# Reading a nanobody interface on a universal stress protein

The target is a universal stress protein from Desulfosarcinaceae, possibly one domain of it: MKKIKKILAACDLSAYTGDVLDTAIGLADSLDAGLLVINVINQRDMDSMQKALEKIAFGYENVPISLAQHRADMESERLQSLREAIARAGGADRECDYLIKIGDPFQVIVEVIDQEQADLVVIGTKGRSNLSDVLQGSIAERLFRRCPVPLLSVRISGRGGHSTD

The starting binder is a nanobody of 119 residues: QVQLVESGGGLVQPGGSLRLSCAASGSILRFYTVGWYRQAPGEQRESVASMRSNGRTDYADSVKGRFTISRDNAKNTVALQMNSLKPEDTAVYYCHALALVDGVYRDYWGQGTQVTVSS

Folding the sequences together gives this model.
Amino acid sequence: MKKIKKILAACDLSAYTGDVLDTAIGLADSLDAGLLVINVINQRDMDSMQKALEKIAFGYENVPISLAQHRADMESERLQSLREAIARAGGADRECDYLIKIGDPFQVIVEVIDQEQADLVVIGTKGRSNLSDVLQGSIAERLFRRCPVPLLSVRISGRGGHSTD
Amino acid sequence: QVQLVESGGGLVQPGGSLRLSCAASGSILRFYTVGWYRQAPGEQRESVASMRSNGRTDYADSVKGRFTISRDNAKNTVALQMNSLKPEDTAVYYCHALALVDGVYRDYWGQGTQVTVSS
């Protein structure tokens, strides 16, 4: 097996993020590997926010509403949430790299694997929109079939005591 | 490669004051967040004070009203003024910054400076 130097942890900031990060941090420490944590803002969510902002701007003359500023605010909030989640998972003193991207989560993750030279990907078996088993976890299923590097899928446990969510 | 270097720690009596300073070695000029953390023996590192790029500050409840964070962007430094110090403030204090480097957000930590509040 190729030496693992960089781990990519994909987090959707759901209640399951704590389990994913606990595993990713533990692996990074055990392997003396770098940790890159990514959150992908789904394009659907960005489009919905854009439509809501357009309705507000239409209803309020002379109110300056900037889509670029609201994107930047959302990215900043996601970045802060990732950093807080890492601290809760025991990584408060750890050097980590963070990415906030917008797009289709599967395609973005695959692109980032190549761009950042990730050797291993860590994800959860459930996500923000998946309230049941893996049959509705389209990102996890697509990565299982098509991930270009080793993939570790973290089973969401009933012991979710690592997460405050 | 870039390092944060703290100064200003030391021994002080209860009720005293200290001013910590942190400078970047190198040219990281656009911090998204800068701050100070502390870690007492046997405890986890905790946030003490932070400043966002828009100047908004946040403080731990235990230090509100006693500590003040400030930043000098021209000198690329951040400071923590600590007044009315208590023995509970004894810890190693770490400078922290979050910056965009090579397309990713990256944490930078200083080596730490000891603050001891003892009579």

The site spans a helical face of the target from A72 to A87, a loop from A92 to E95, a strand from C96 to I100, and nearby E116. The nanobody's CDR3 lies along that strand and reaches the target's L79 and R83. Residues are numbered sequentially along each chain, not by an antibody scheme.

All structures and effects on binding here come from a prediction model, and none is measured. Each variant is made from, and compared with, the best design so far, called the incumbent.

## 1. Y105L

Binder Y105, in CDR3, rests against the target's L79 and Y98 and forms a backbone hydrogen bond with Y98. Can leucine do the same job?

Prediction: Computed binding goes down sharply, and the model cannot place the variant reliably. Leucine is hydrophobic too, so the pocket probably needs something more specific, such as tyrosine's shape or hydroxyl.

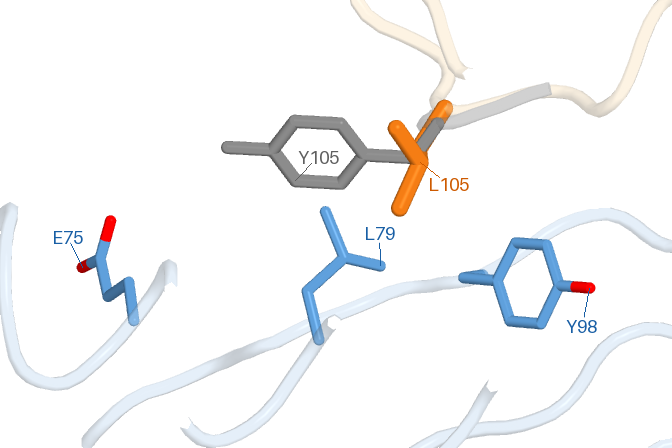
Y105L is overlaid on the earlier pose near target E75, L79 and Y98, with the old side chain gray, the new one orange and target residues blue. The close-ups each come from a single predicted structure, whose polar contacts are dashed; only those that persist from model to model count as bonds in the text.

## 2. Y105R

What if the same tyrosine, beside target L79 and Y98, becomes a long, charged arginine?

Prediction: The variant ranks worse, again with an uncertain pose. A flexible, charged side chain probably substitutes poorly for a ring on this hydrophobic patch.

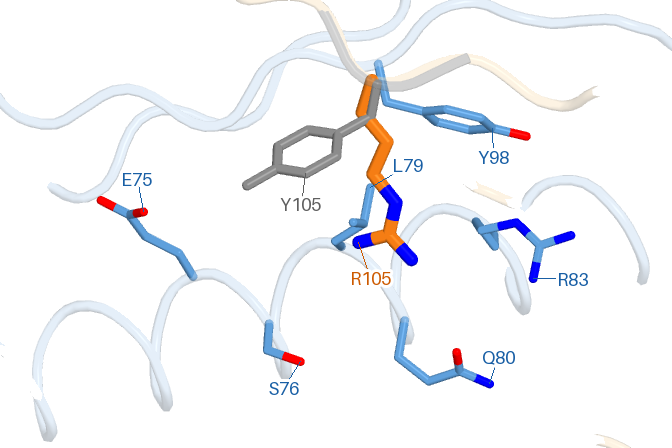
Y105R is overlaid on the earlier pose among target E75, S76, L79, Q80, R83 and Y98.

## 3. R52S and R106K

Binder R52, in CDR2, has no lasting contact, while R106, in CDR3, forms a salt bridge with target D97. How do serine and lysine fare in their places?

Prediction: The pair comes out ahead in the prediction and becomes the incumbent. K106 keeps the bridge and also packs against D97, while S52 grazes target S76 and Q80. Binder S50 gains a hydrogen bond to Q80 and R56 a salt bridge to E77, though D58 approaches the like-charged E84 and H96 loses its bond to R83. Removing a bulky arginine may let CDR2 settle on the helix, but neither mutation is tested alone.

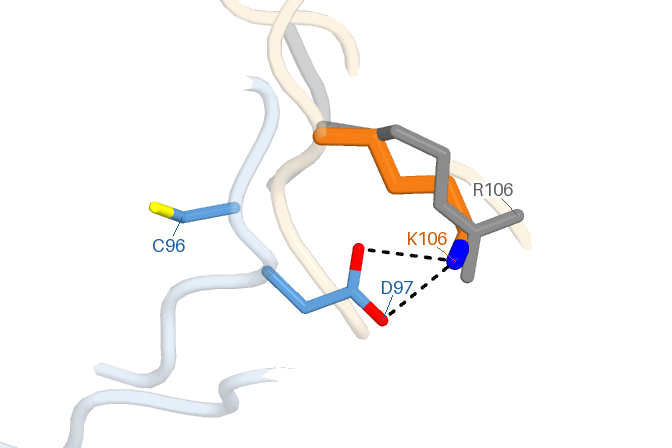
R106K is shown with target C96 and D97.

## 4. N54Y and L98P

Binder N54, in CDR2, hydrogen-bonds to target D73. Binder L98, in CDR3, sits against the target's L79, R83 and Y98. What happens with tyrosine and proline here?

Prediction: Predicted binding is far weaker, with no trustworthy placement. Proline may distort CDR3, or tyrosine may crowd the helix, and the two effects cannot be separated.

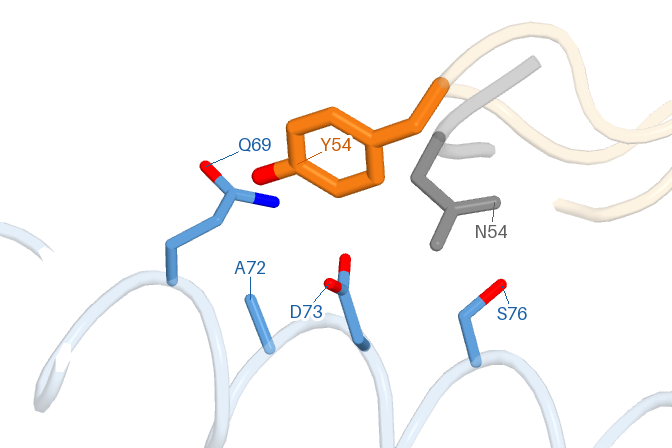
N54Y is overlaid on the earlier pose near target Q69, A72, D73 and S76.

## 5. K106Y

Binder K106 both packs against target D97 and pairs with its charge. Will an aromatic ring serve?

Prediction: The mutation is computed to be strongly unfavorable, and the pose is unresolved. Tyrosine cannot form a salt bridge, which suggests that the positive charge matters.

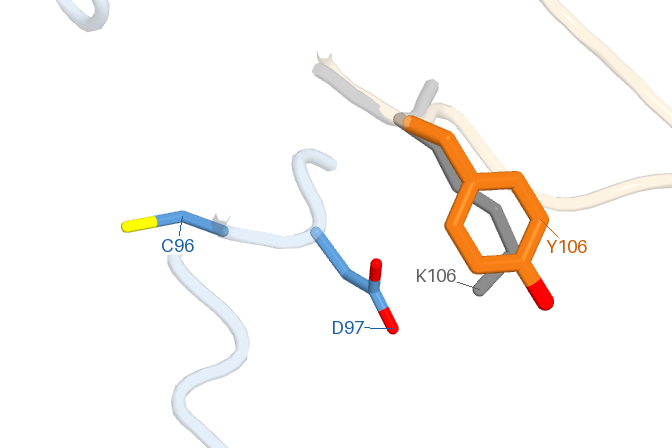
K106Y is overlaid on the earlier pose beside target C96 and D97.

## 6. D58G and V104A

Binder D58, in CDR2, lies near the similarly negative target E84, and V104, in CDR3, touches target D97 and L99. What does trimming both do?

Prediction: The variant ranks far worse and has no dependable pose. Any relief from charge repulsion may be outweighed by lost valine packing or by glycine loosening the backbone.

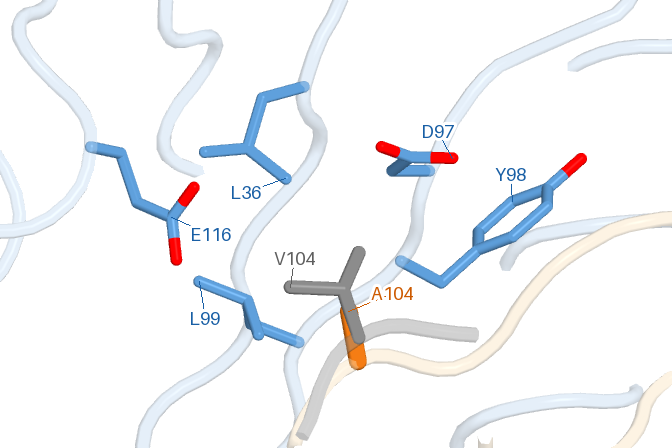
V104A is shown with target L36, D97, Y98, L99 and E116.

## 7. S52T and K106R

Binder S52 brushes target S76 and Q80, and K106 holds D97. Do these two conservative swaps matter?

Prediction: Computed binding goes down. T52 skims only S76, and R106 keeps the salt bridge without the extra packing, although binder H96 regains its bond to target R83. Serine, lysine or both seem to fit better than their close relatives.

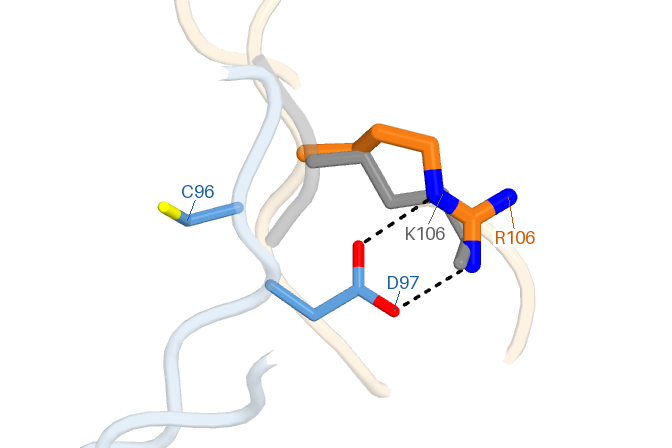
K106R is shown beside target C96 and D97.

## 8. S50E and D107R

Binder S50, in CDR2, hydrogen-bonds to target Q80. D107, in CDR3, bridges to target R83, bonds with C96 and Y98, and packs against E95 and Y98. Can the acid move to position 50, with arginine at 107?

Prediction: The pair comes out behind in the prediction, and the pose shifts. E50 takes over the bridge to R83, while R107 turns to the target loop, touching D93 and bonding to the backbone of A92 and R94. Binder Y32 gains helix contacts, but Y37, S53 and R56 lose theirs to R83, S76 and E77. The relocated bridge apparently cannot replace the original network.

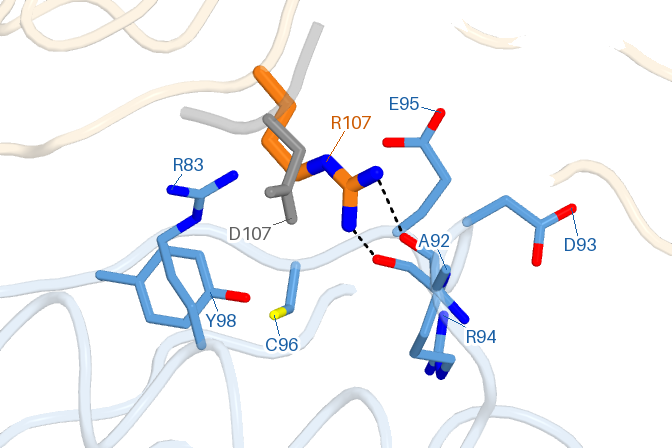
D107R is shown with target R83, A92, D93, R94, E95, C96 and Y98.

## 9. N54S

Binder N54 makes a hydrogen bond to target D73. How does the shorter serine compare?

Prediction: Predicted binding is stronger, and this variant is the new incumbent. S54 only brushes target D73 and S76, and binder D107 loses its backbone-to-backbone bond with target C96. These contacts do not explain the gain.

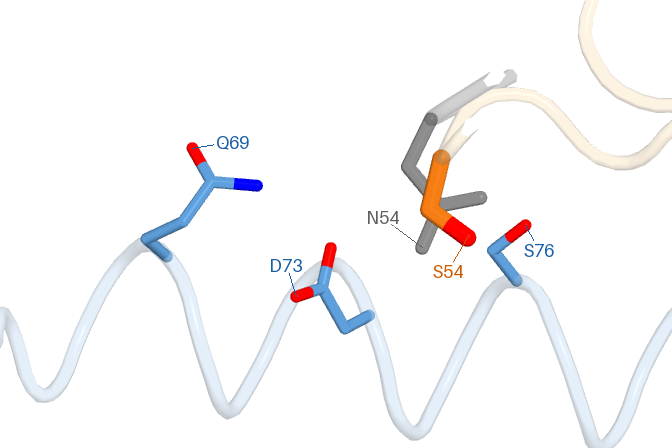
N54S is shown with target Q69, D73 and S76.

## 10. S50N and S52N

Binder S50 bonds to target Q80, and S52 lightly touches S76 and Q80. What if both become asparagine?

Prediction: The change is computed to be highly unfavorable. Neither asparagine holds a contact, binder S53 loses its bonds to target S76, and Y37 leaves A92. Gains at binder Y32, H96 and K106 do not compensate. The larger amides may keep CDR2 from lying close to the helix.

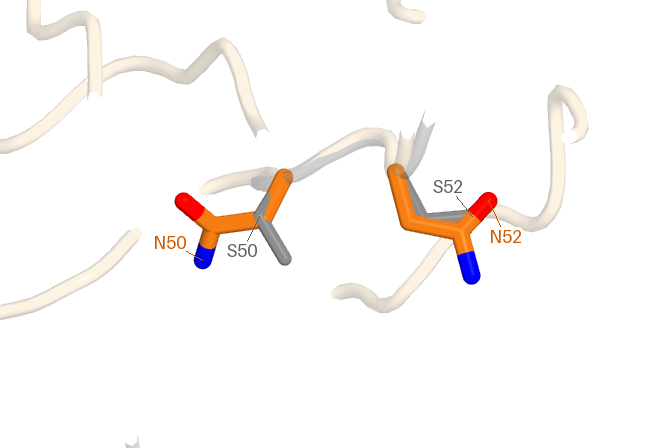
S50N and S52N are shown with the old binder overlaid on the new pose, and no target residue is near enough to draw.

## 11. L98I

Binder L98 nestles against the target's L79, R83 and Y98. Does its isomer behave differently?

Prediction: The variant ranks better and takes over as incumbent. I98 keeps the same partners. In CDR1, binder Y32 and T33 gain hydrogen bonds to target S76, and in CDR3 Y105 reaches I100, though R56 loses its bridge to E77. Branching nearer the backbone may subtly improve how the loops sit.

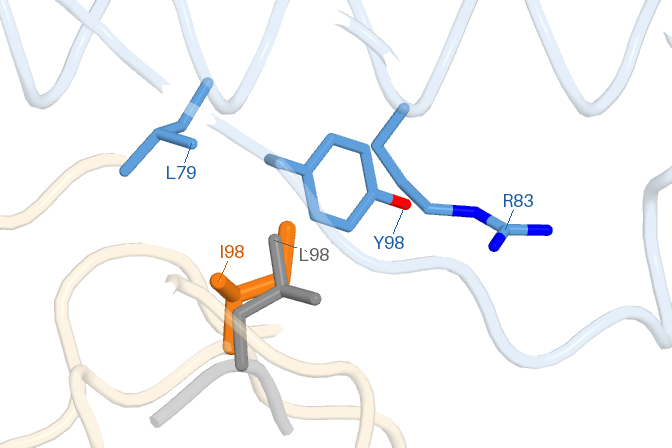
L98I is shown with target L79, R83 and Y98.

## 12. Y32M and T33S

Binder Y32 packs against target L79 and bonds to S76 through its backbone. T33 bonds to the S76 backbone and touches Q80. What do methionine and serine bring to CDR1?

Prediction: Computed binding goes up, and both mutations carry forward. M32 keeps the backbone bond and packs against both S76 and L79. S33 makes only slight contact with Q80, which binder S52 now presses against. Slimmer side chains may allow a closer fit, though the credit belongs to the pair.

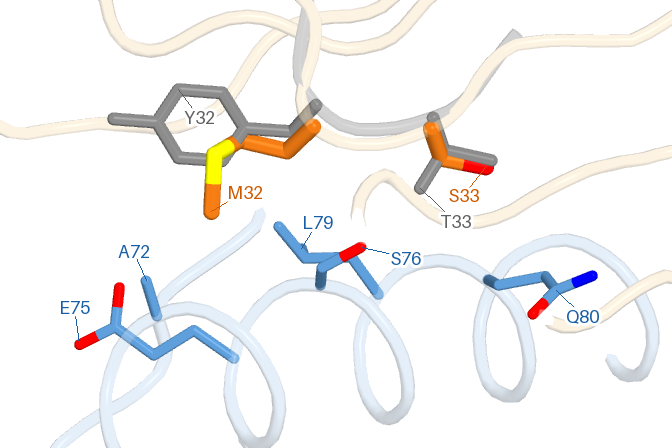
Y32M and T33S are shown with target A72, E75, S76, L79 and Q80.

## 13. S52R and I98L

Binder S52 now lies against target S76, E77 and Q80, and I98 against L79, R83 and Y98. What follows from restoring both starting residues?

Prediction: The variant comes out far behind in the prediction. L98 keeps those partners, but R52 touches only E77 and Q80. Binder Y37 and R45 leave target A92 and S50 loses a bond to E84, while D107 adds packing against R83. Leucine already ranks below isoleucine in variant 11, and arginine's bulk may add to the cost.

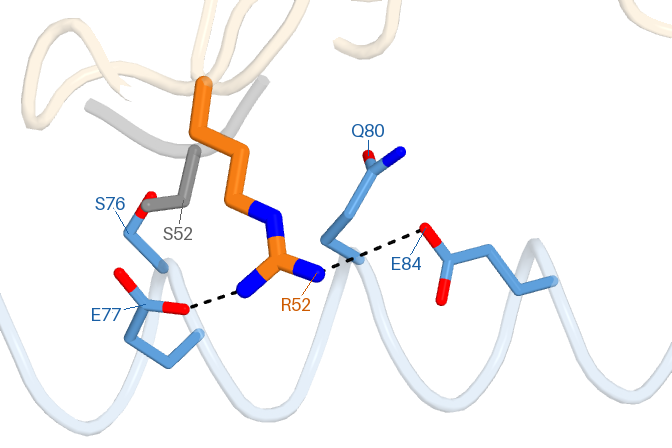
S52R is shown with target S76, E77, Q80 and E84.

## 14. G103Q

Binder G103, in CDR3, just grazes target L99. Does adding a glutamine side chain change anything?

Prediction: Computed binding is about level, so the incumbent stays. Q103 is no more engaged with L99, and probably lies at the edge of the interface.

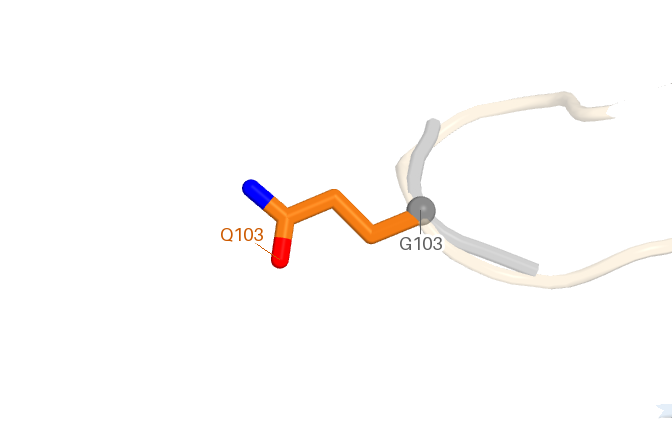
G103Q is shown with no target residue near enough to draw.

## 15. Y105W

Binder Y105 now hydrogen-bonds to target E75, besides its contacts with L79 and Y98. How does a larger aromatic fare?

Prediction: Predicted binding is much weaker. W105 keeps the packing and the backbone bond to Y98 but lacks the bond to E75. Binder Y37 also loses target R83 and A92, and S50 loses E84. Aromaticity alone seems insufficient, pointing to tyrosine's size and hydroxyl.

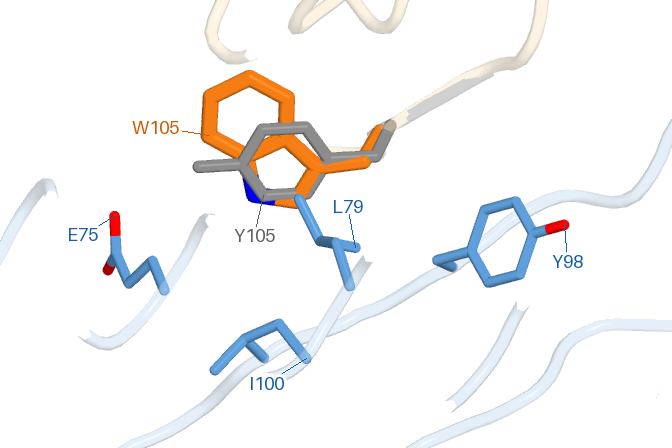
Y105W is shown with target E75, L79, Y98 and I100.

## 16. M32F and K106D

Binder M32 sits on target S76 and L79, and K106 bridges to D97. What do phenylalanine and a reversed charge do?

Prediction: The variant ranks far worse and adopts a different pose. F32 lands on target M49, H70, D73 and M74, while D106 pairs with target K55. Repulsion from D97 plausibly dislodges the nanobody, though phenylalanine may contribute.

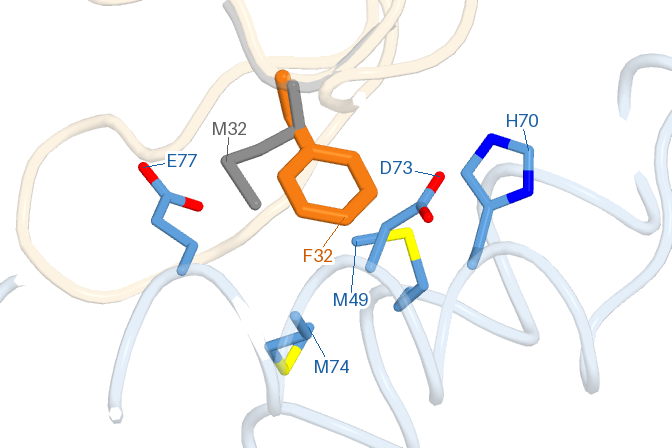
M32F is shown with the old binder overlaid on the new pose, near target M49, H70, D73, M74 and E77.

## 17. R56T and Y105I

Binder R56, in CDR2, hydrogen-bonds to target E77, Q80 and S81, while Y105 engages E75, L79 and Y98. Can two smaller, branched residues stand in?

Prediction: Computed binding drops steeply, and the model finds no convincing arrangement. Threonine probably lacks arginine's reach. Other replacements of Y105 also rank worse, so R56's own share is unknown.

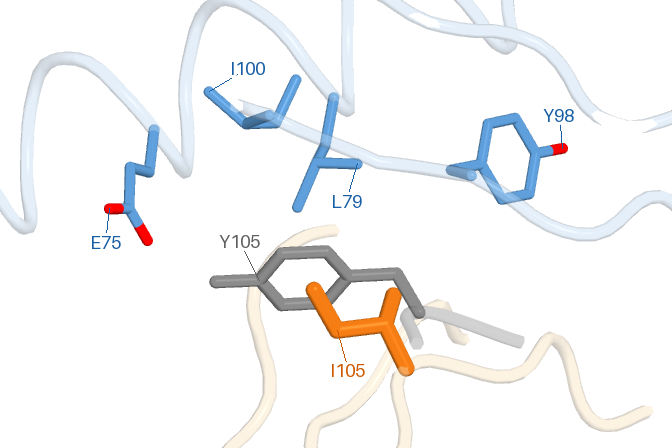
Y105I is overlaid on the earlier pose near target E75, L79, Y98 and I100.

## The resulting design

The best design overall is variant 12: QVQLVESGGGLVQPGGSLRLSCAASGSILRFMSVGWYRQAPGEQRESVASMSSSGRTDYADSVKGRFTISRDNAKNTVALQMNSLKPEDTAVYYCHAIALVDGVYKDYWGQGTQVTVSS

It carries Y32M, T33S, R52S, N54S, L98I and R106K. It ranks far better than the start, with a confidently predicted interface.

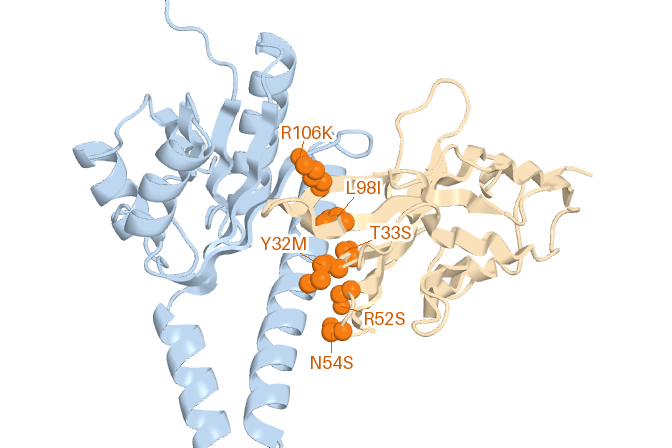
The final complex shows the target in pale blue, the binder in pale orange and side chains that differ from the start as orange spheres.

## What this target wants

The predictions favor a CDR3 laid along the target's strand. Binder position 105 prefers tyrosine, which covers target L79 and Y98 and bonds to E75. Position 98 prefers isoleucine to leucine against the target's L79, R83 and Y98. Position 106 wants a positive charge facing target D97, with lysine in the better designs, and aspartate at 107 ties together target R83, C96 and Y98.

Against the helix, the predictions favor small polar residues in CDR2, with serines at binder positions 50, 52, 53 and 54 and R56 reaching target E77, Q80 and S81. Methionine at 32, paired with serine at 33, suits target S76 and L79. Framework Y37, R45 and W109 cover the target's loop around A92. The evidence is firmest at 54, 98, 105 and 106, where mutations are tested alone.

The computed results argue against replacing Y105 or removing the charge at 106. From paired mutations, they also caution against reversing the charge at 107, proline at 98, and bulkier residues at 50, 52 or 54.